The target is subunit G of the DNA-directed RNA polymerase from Fervidicoccus, or possibly one domain of it. Its site consists mostly of strands and loops, with exposed hydrophobic side chains, accessible backbone groups and several charged residues.

Target sequence: MTMTSLKFENLEISKISPSIIPSVFESIARSPAGLEVTFEFHAKMQLSYKEGEKLSLSISSQRLEPSGPSSLCGKATLYSIKQKEGKLIYLFSAGGLILRLSSPSQLEGLEVSTDYYFCIDMV

Starting binder: GGGGGAGDPFYNRNFKRSPENQLLANVVMLVEDDDVLDEVKKDVAKLLKEKDPKKREKILKKIAKKLKLSPKEAKKFIKENMKLLDEIEKERQ

A model of the two together, with the target as the first chain:
Amino acid sequence: MTMTSLKFENLEISKISPSIIPSVFESIARSPAGLEVTFEFHAKMQLSYKEGEKLSLSISSQRLEPSGPSSLCGKATLYSIKQKEGKLIYLFSAGGLILRLSSPSQLEGLEVSTDYYFCIDMV
Amino acid sequence: GGGGGAGDPFYNRNFKRSPENQLLANVVMLVEDDDVLDEVKKDVAKLLKEKDPKKREKILKKIAKKLKLSPKEAKKFIKENMKLLDEIEKERQ
Repeated sequence: MTMTSLKFENLEISKISPSIIPSVFESIARSPAGLEVTFEFHAKMQLSYKEGEKLSLSISSQRLEPSGPSSLCGKATLYSIKQKEGKLIYLFSAGGLILRLSSPSQLEGLEVSTDYYFCIDMV
Repeated sequence: GGGGGAGDPFYNRNFKRSPENQLLANVVMLVEDDDVLDEVKKDVAKLLKEKDPKKREKILKKIAKKLKLSPKEAKKFIKENMKLLDEIEKERQ
């Protein structure tokens, strides 16, 4: 049984915008190490992320606990890993909402067609 | 919470599964290429606003072609998602 625990710190939100899908918003955050995280969230979740705010992202084979009231935690399926222009693109889906990681290097312990818990926490 | 209720993908948010979200999930998880994802989402957004069954079927056929589904897969895809669109329309009533 593979146990996975990844944490990505210092993700700064650079953009928040409405998605083409009604009531869905898209947040783009980047780390100094070159990781780009794009995550969708729904208006009903009552989240109020702002540009310039710092996030952390945790991905684990075990259930994660939110660190605070602004956390977004869920269970997502990693359904695609593709190399593109020197980066690895990981696509996760949680109920049709996308969590996308664009990484300059391979992330260890992630397998396609596997469910992972994740939390996005404000720091 | 039971297994069905525990099926909500976001466990610390008040967000419930809906036919709209199920339709989006059915389509999004078939798009393995990030380059195609935005184009398919545009079709889904158009589909969710469309009320005419004939136009809905035409949009689903367009999506199935973009997903490169076989004729057999496309027929099943269209049939299943037309049922979800009927559920969405009933809930709007």

The binder lays an N-terminal loop along target Met45 and Ser71 to Lys75. Its first helix crosses target Gly96 and Ile98, and its second reaches target Ile20, Lys84 and Arg100. All structures and binding outcomes here are predictions from modelled interfaces, not measurements. Each step makes substitutions in the parent, the best binder so far, and is compared with it.

In step 1, Tyr11Lys/Leu24Ile is predicted to weaken binding greatly, and the variant cannot be placed reliably. In the parent, loop residue Tyr11 lies against target Arg63, Cys73, Gly74 and Tyr117, while Leu24 in the first helix meets target Ile21 and Gly96. Replacing a ring with a positive charge near the target's arginine may be costly, but the substitutions are not tested separately.

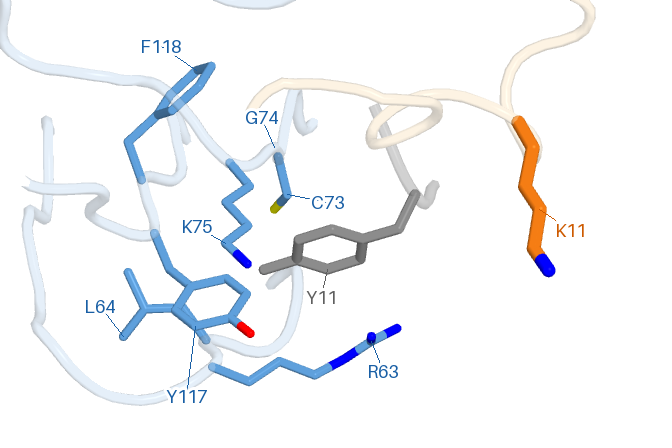
Tyr11Lys laid onto the parent's pose near target Arg63, Cys73 and Tyr117, with the old side chain gray, the new one orange and target residues blue. Here and below, any dashes link polar atoms that lie close in one sampled model; the discussion ignores those that don't recur across predictions.

Step 2, Phe10Ile/Phe15His, gives much lower predicted affinity, again without a dependable pose. The parent's Phe10 covers target Met45, Leu72, Ala94, Leu97 and Phe118, and Phe15 rests on target His42 and Met45. Changing both loop residues may disturb this hydrophobic cover, though either could be responsible.

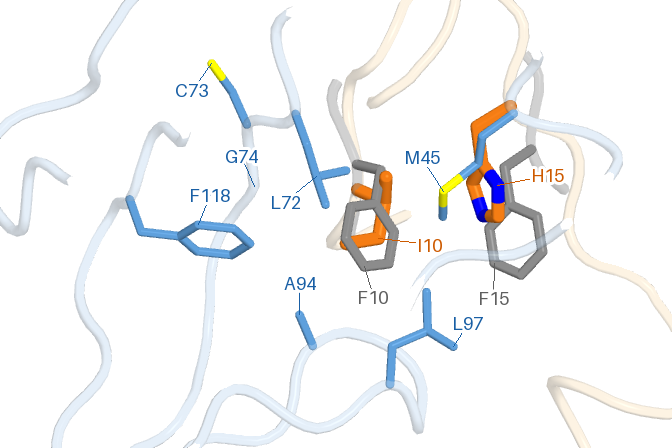
Phe10Ile/Phe15His with target Met45, Leu72, Leu97 and Phe118.

With Phe15Leu/Asn21Asp in step 3, the modelled interface deteriorates sharply. Leu15 keeps target His42 but loses Met45, and the binder shifts, taking its Ala45 off target Ile20. Residue 21, in the first helix, only grazes target Gly95 before and after. The lost ring and the added charge are both possible causes.

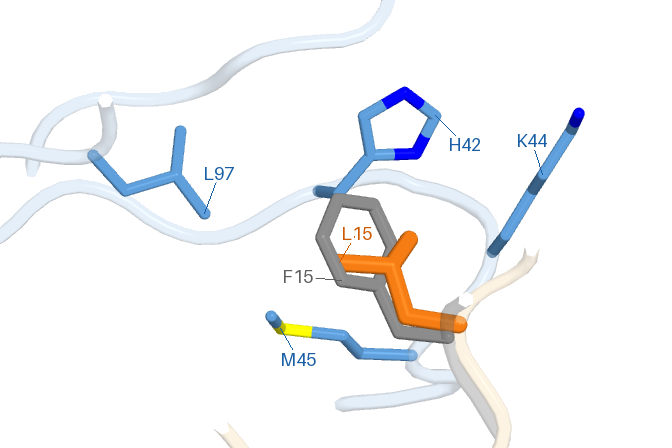
Phe15Leu with target His42, Lys44 and Met45.

Step 4 introduces Arg17Met/Val31Ala, which is expected to be a stronger binder and becomes the parent. Arg17 has no persistent target contact, whereas Met17 settles against target Gly95, plausibly a good fit for a flexible nonpolar chain. Loop residue 31 stays marginal, near target Tyr79, and the binder's Val28 and Lys42 gain target Gly96 and Ile20, respectively. Neither substitution can be credited alone.

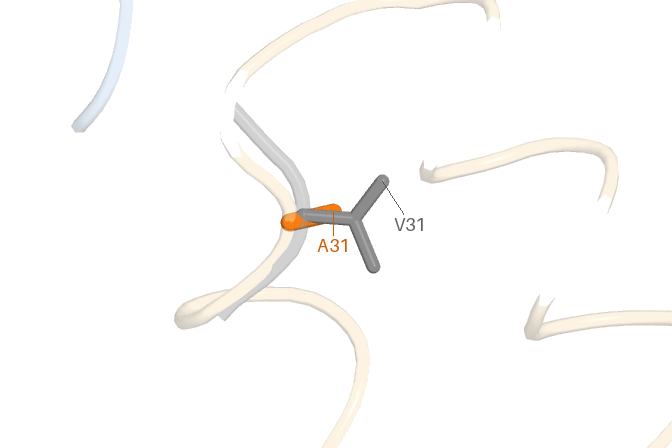
Val31Ala, with no target residue close enough to be drawn.

Predicted binding is stronger with Arg13Lys/Val28Phe in step 5, and both are carried forward. In the first helix, Phe28 keeps target Ile98 and reaches Ile21 in place of Gly96, so the ring may bridge these hydrophobic side chains. Lys13 retains the hydrogen bond to target Pro69 but gives up those to the Met45 and Ser71 backbone. The binder's Asp34 also gains a salt bridge with target Lys84.

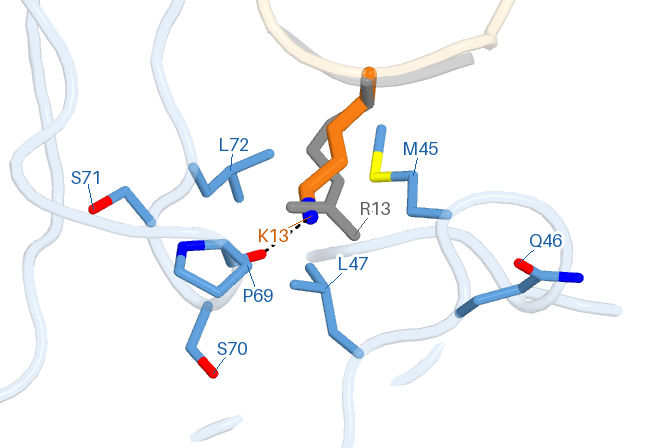
Arg13Lys with target Met45, Leu47, Pro69 and Ser71.

Pro9Phe/Met29Ser, in step 6, is predicted to weaken binding. Phe9 reproduces the proline's contacts with target Lys75, Ala94 and Gly95. In the first helix, Ser29 trades methionine's packing against target Thr77, Tyr79 and Ser93 for a hydrogen bond to Ser93. That may be a poor exchange, although losing the proline's rigidity could also matter.

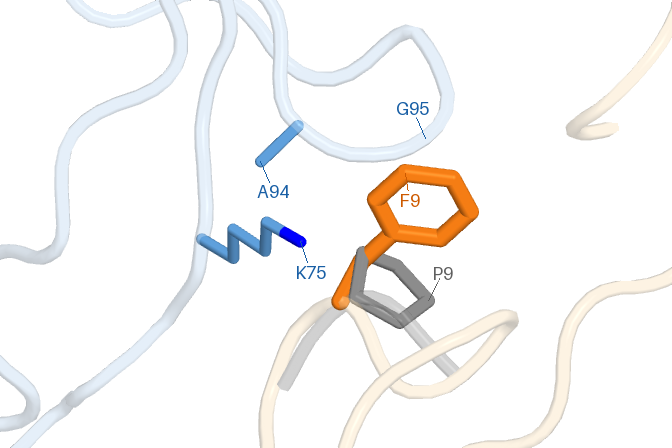
Pro9Phe with target Lys75, Ala94 and Gly95.

Predicted affinity is far lower for Asn21Arg in step 7. In the current parent, Asn21 hydrogen-bonds to the backbone of target Gly95; arginine loses this bond and only brushes target Pro22. The binder's Phe10, Met17 and Met29 also lose contacts, suggesting that the long, charged side chain unsettles the surrounding fit.

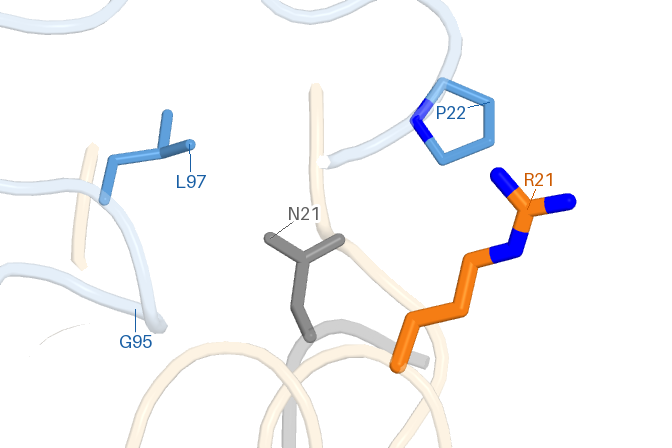
Asn21Arg with target Pro22, Gly95 and Leu97.

Step 8, Leu37Trp/Ala45Arg, is expected to be a much weaker binder. In the second helix, Leu37 sits against target Leu91 and Ile98, and Ala45 against target Ile20. Neither replacement holds a contact, the binder moves, and its Asn21 loses the bond to target Gly95. One or both side chains are probably too bulky.

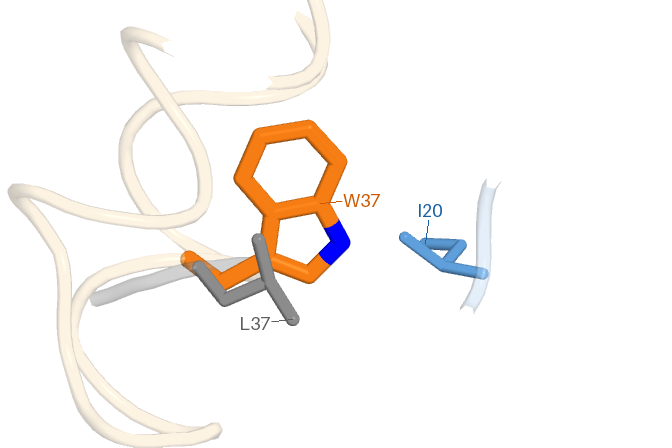
Leu37Trp near target Ile20, with the parent laid onto the new pose.

In step 9, Leu24Phe lowers predicted affinity. Phe24 meets target Ile21 and Gly96 just as leucine does, but the binder's Phe28, a helical turn away, loses target Ile98. The added ring may crowd its neighbour, a cost that a regained contact between Lys42 and target Ile20 apparently does not offset.

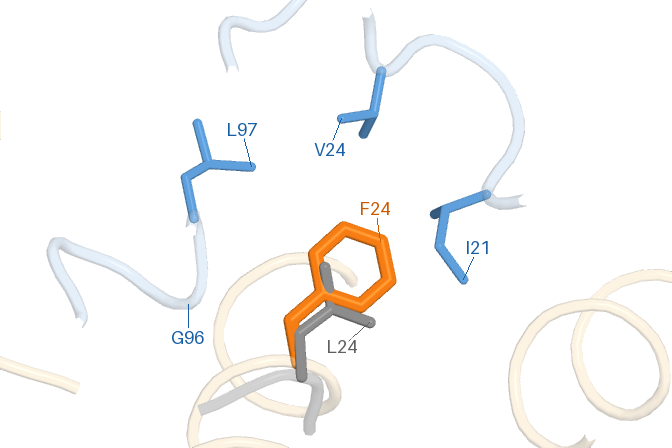
Leu24Phe with target Ile21, Gly96 and Leu97.

The modelled interface deteriorates with Leu37Met in step 10. Methionine keeps target Ile98 but loses Leu91, while the binder's Phe28 loses target Ile21 and its backbone hydrogen bond to Tyr79. Branched leucine appears to fit this hydrophobic patch better than a longer, flexible chain.

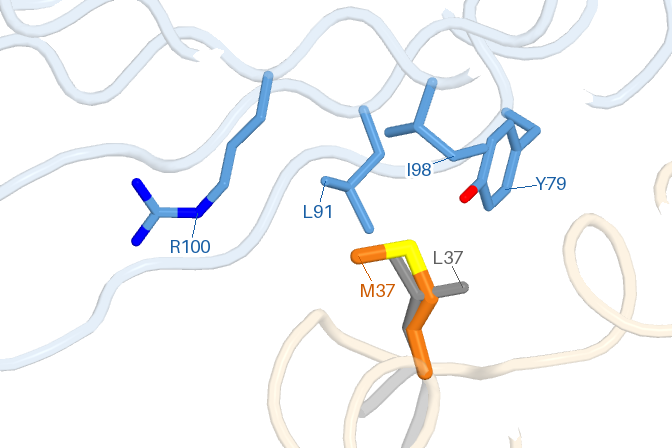
Leu37Met with target Tyr79, Leu91 and Ile98.

Step 11, Ala31Gln/Asp34Ser, is predicted to weaken binding severely and leaves the binder's position uncertain. The parent's Asp34, in the second helix, forms a salt bridge with target Lys84 and lies against Ile89 and Arg100. Serine removes a charge suited to this basic patch, but the larger Gln31 near target Tyr79 may also contribute.

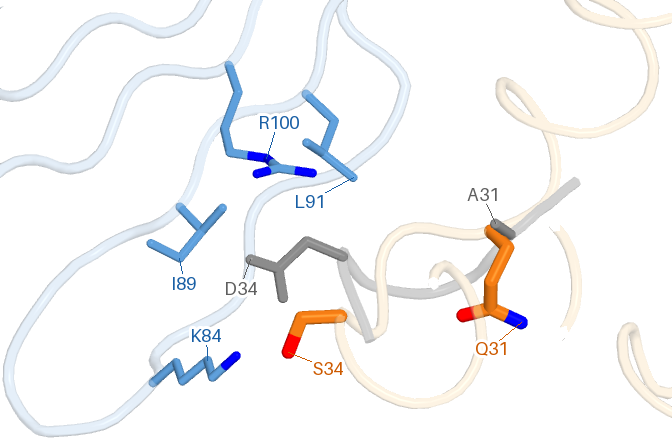
Ala31Gln/Asp34Ser laid onto the parent's pose near target Lys84, Ile89 and Arg100.

With Ala25Asp in step 12, the modelled interface improves, and the variant becomes the parent. Ala25, in the first helix, makes only slight contact with target Gly95 and Gly96. Aspartate lies against both and hydrogen-bonds to target Ser93 and the Gly96 backbone. Glycine leaves its backbone accessible, which likely suits a short hydrogen-bond acceptor. The binder's Phe28 also gains contact with target Gly96.

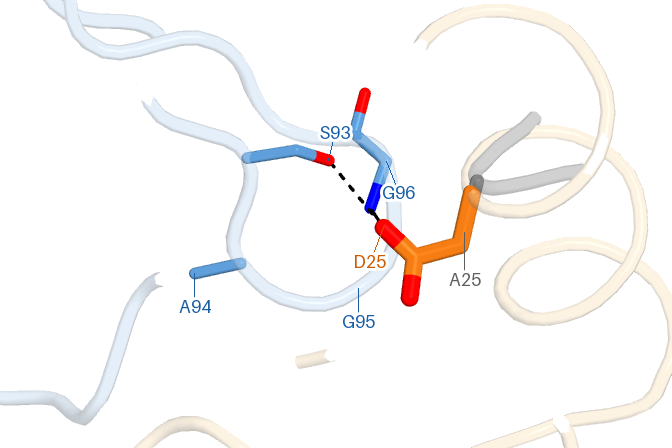
Ala25Asp with target Ser93, Gly95 and Gly96.

Val44Ile, in step 13, leaves predicted affinity essentially unchanged and is not kept. Either side chain reaches target Ile21 from the second helix, and the extra carbon finds no new partner.

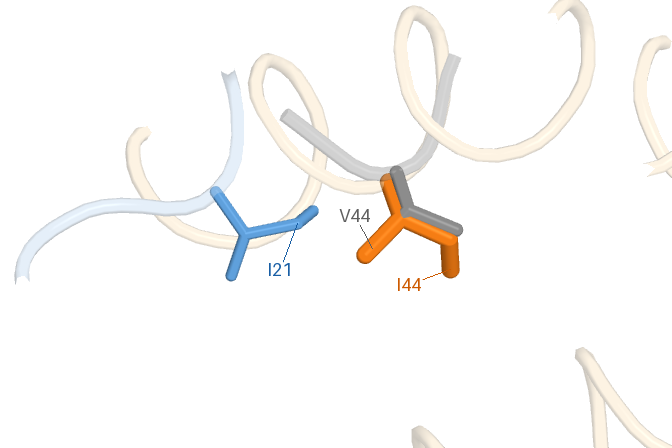
Val44Ile with target Ile21.

Predicted binding is about the same with Phe10Thr in step 14, so the parent stands. Threonine keeps target Met45 and Leu72 but loses Ala94, Leu97 and Phe118. The contacts do not explain this tolerance. It suggests that the ring is dispensable and that step 2 owes more to His15, although the parent and the replacement differ there.

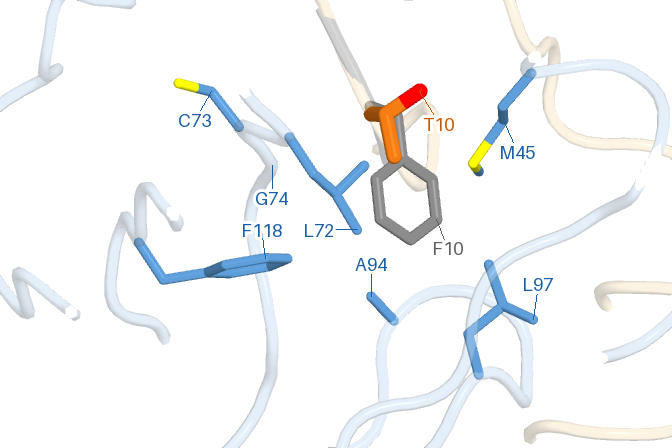
Phe10Thr with target Met45, Leu72, Ala94, Leu97 and Phe118.

In step 15, Asn12Phe makes little difference to predicted affinity and is not adopted. Asn12 hydrogen-bonds to the backbone of target Ser71 and Cys73, whereas Phe12 lies against target Met45, Leu47 and Leu72. The loop adjusts, with Tyr11 losing target Tyr117 and Asn14 bonding to the backbone of target Lys44. The new interactions may roughly balance those lost.

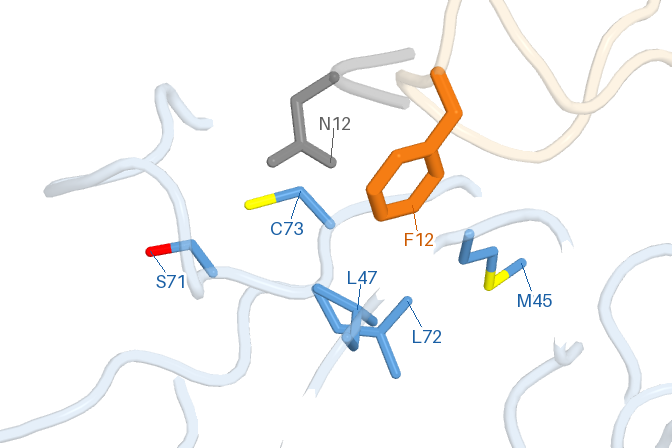
Asn12Phe with target Met45, Leu47, Ser71, Leu72 and Cys73, with the parent laid onto the new pose.

Step 16, Lys13Arg/Glu32Asp, is expected to bind about as well as the parent, which is retained. Arg13 restores the hydrogen bonds to the target's Met45 and Ser71 backbone. Loop residue Asp32 keeps the backbone bond to target Ser80 and adds a salt bridge with Lys82. These additions bring no evident gain. Unless the substitutions cancel, position 13 accepts either basic residue, which would point to Phe28 as the source of the improvement in step 5.

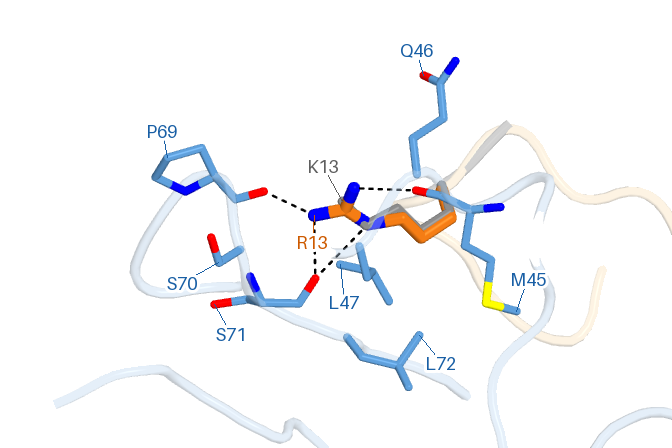
Lys13Arg with target Met45, Leu47, Pro69 and Ser71.

The best design is the one from step 12, carrying Arg13Lys/Arg17Met/Ala25Asp/Val28Phe/Val31Ala. Its interface is modelled with confidence, and its predicted binding is far stronger than that of the starting binder.

Final binder: GGGGGAGDPFYNKNFKMSPENQLLDNVFMLAEDDDVLDEVKKDVAKLLKEKDPKKREKILKKIAKKLKLSPKEAKKFIKENMKLLDEIEKERQ

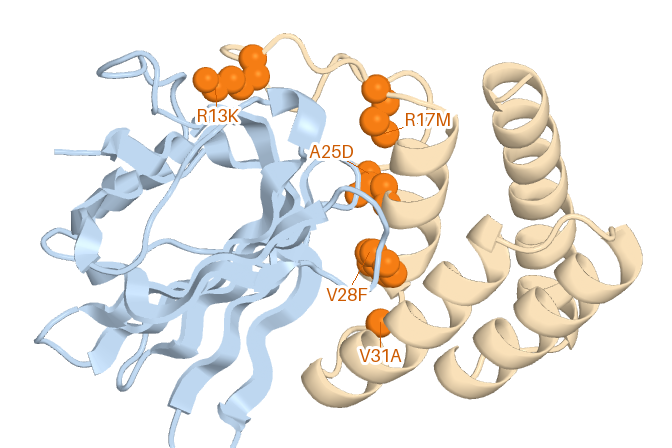
The final complex, with the target pale blue, the binder pale orange and side chains that differ from the start as orange spheres.

The predictions favor a binder that combines short polar side chains facing the target's exposed backbone with closely fitted hydrophobic ones. The clearest evidence, from single substitutions, supports Asn21 and Asp25 against target Ser93 to Gly96, Leu24 against target Ile21, and Leu37 against target Leu91 and Ile98. Paired substitutions give less certain support to aromatic residues at binder positions 11, 15 and 28, methionine at 17 and 29, small residues at 31 and 45, and an acidic residue at 34 facing target Lys84 and Arg100. Positions 10, 12 and 44 tolerate the alternatives tried, as 13 and 32 appear to.

The predictions disfavor arginine at binder position 21, phenylalanine at 24 and longer or bulkier side chains at 37. They also caution against removing the rings at 11 and 15 or the charge at 34. An added contact does not by itself raise predicted affinity, and a substitution is best judged together with its effect on neighbouring residues.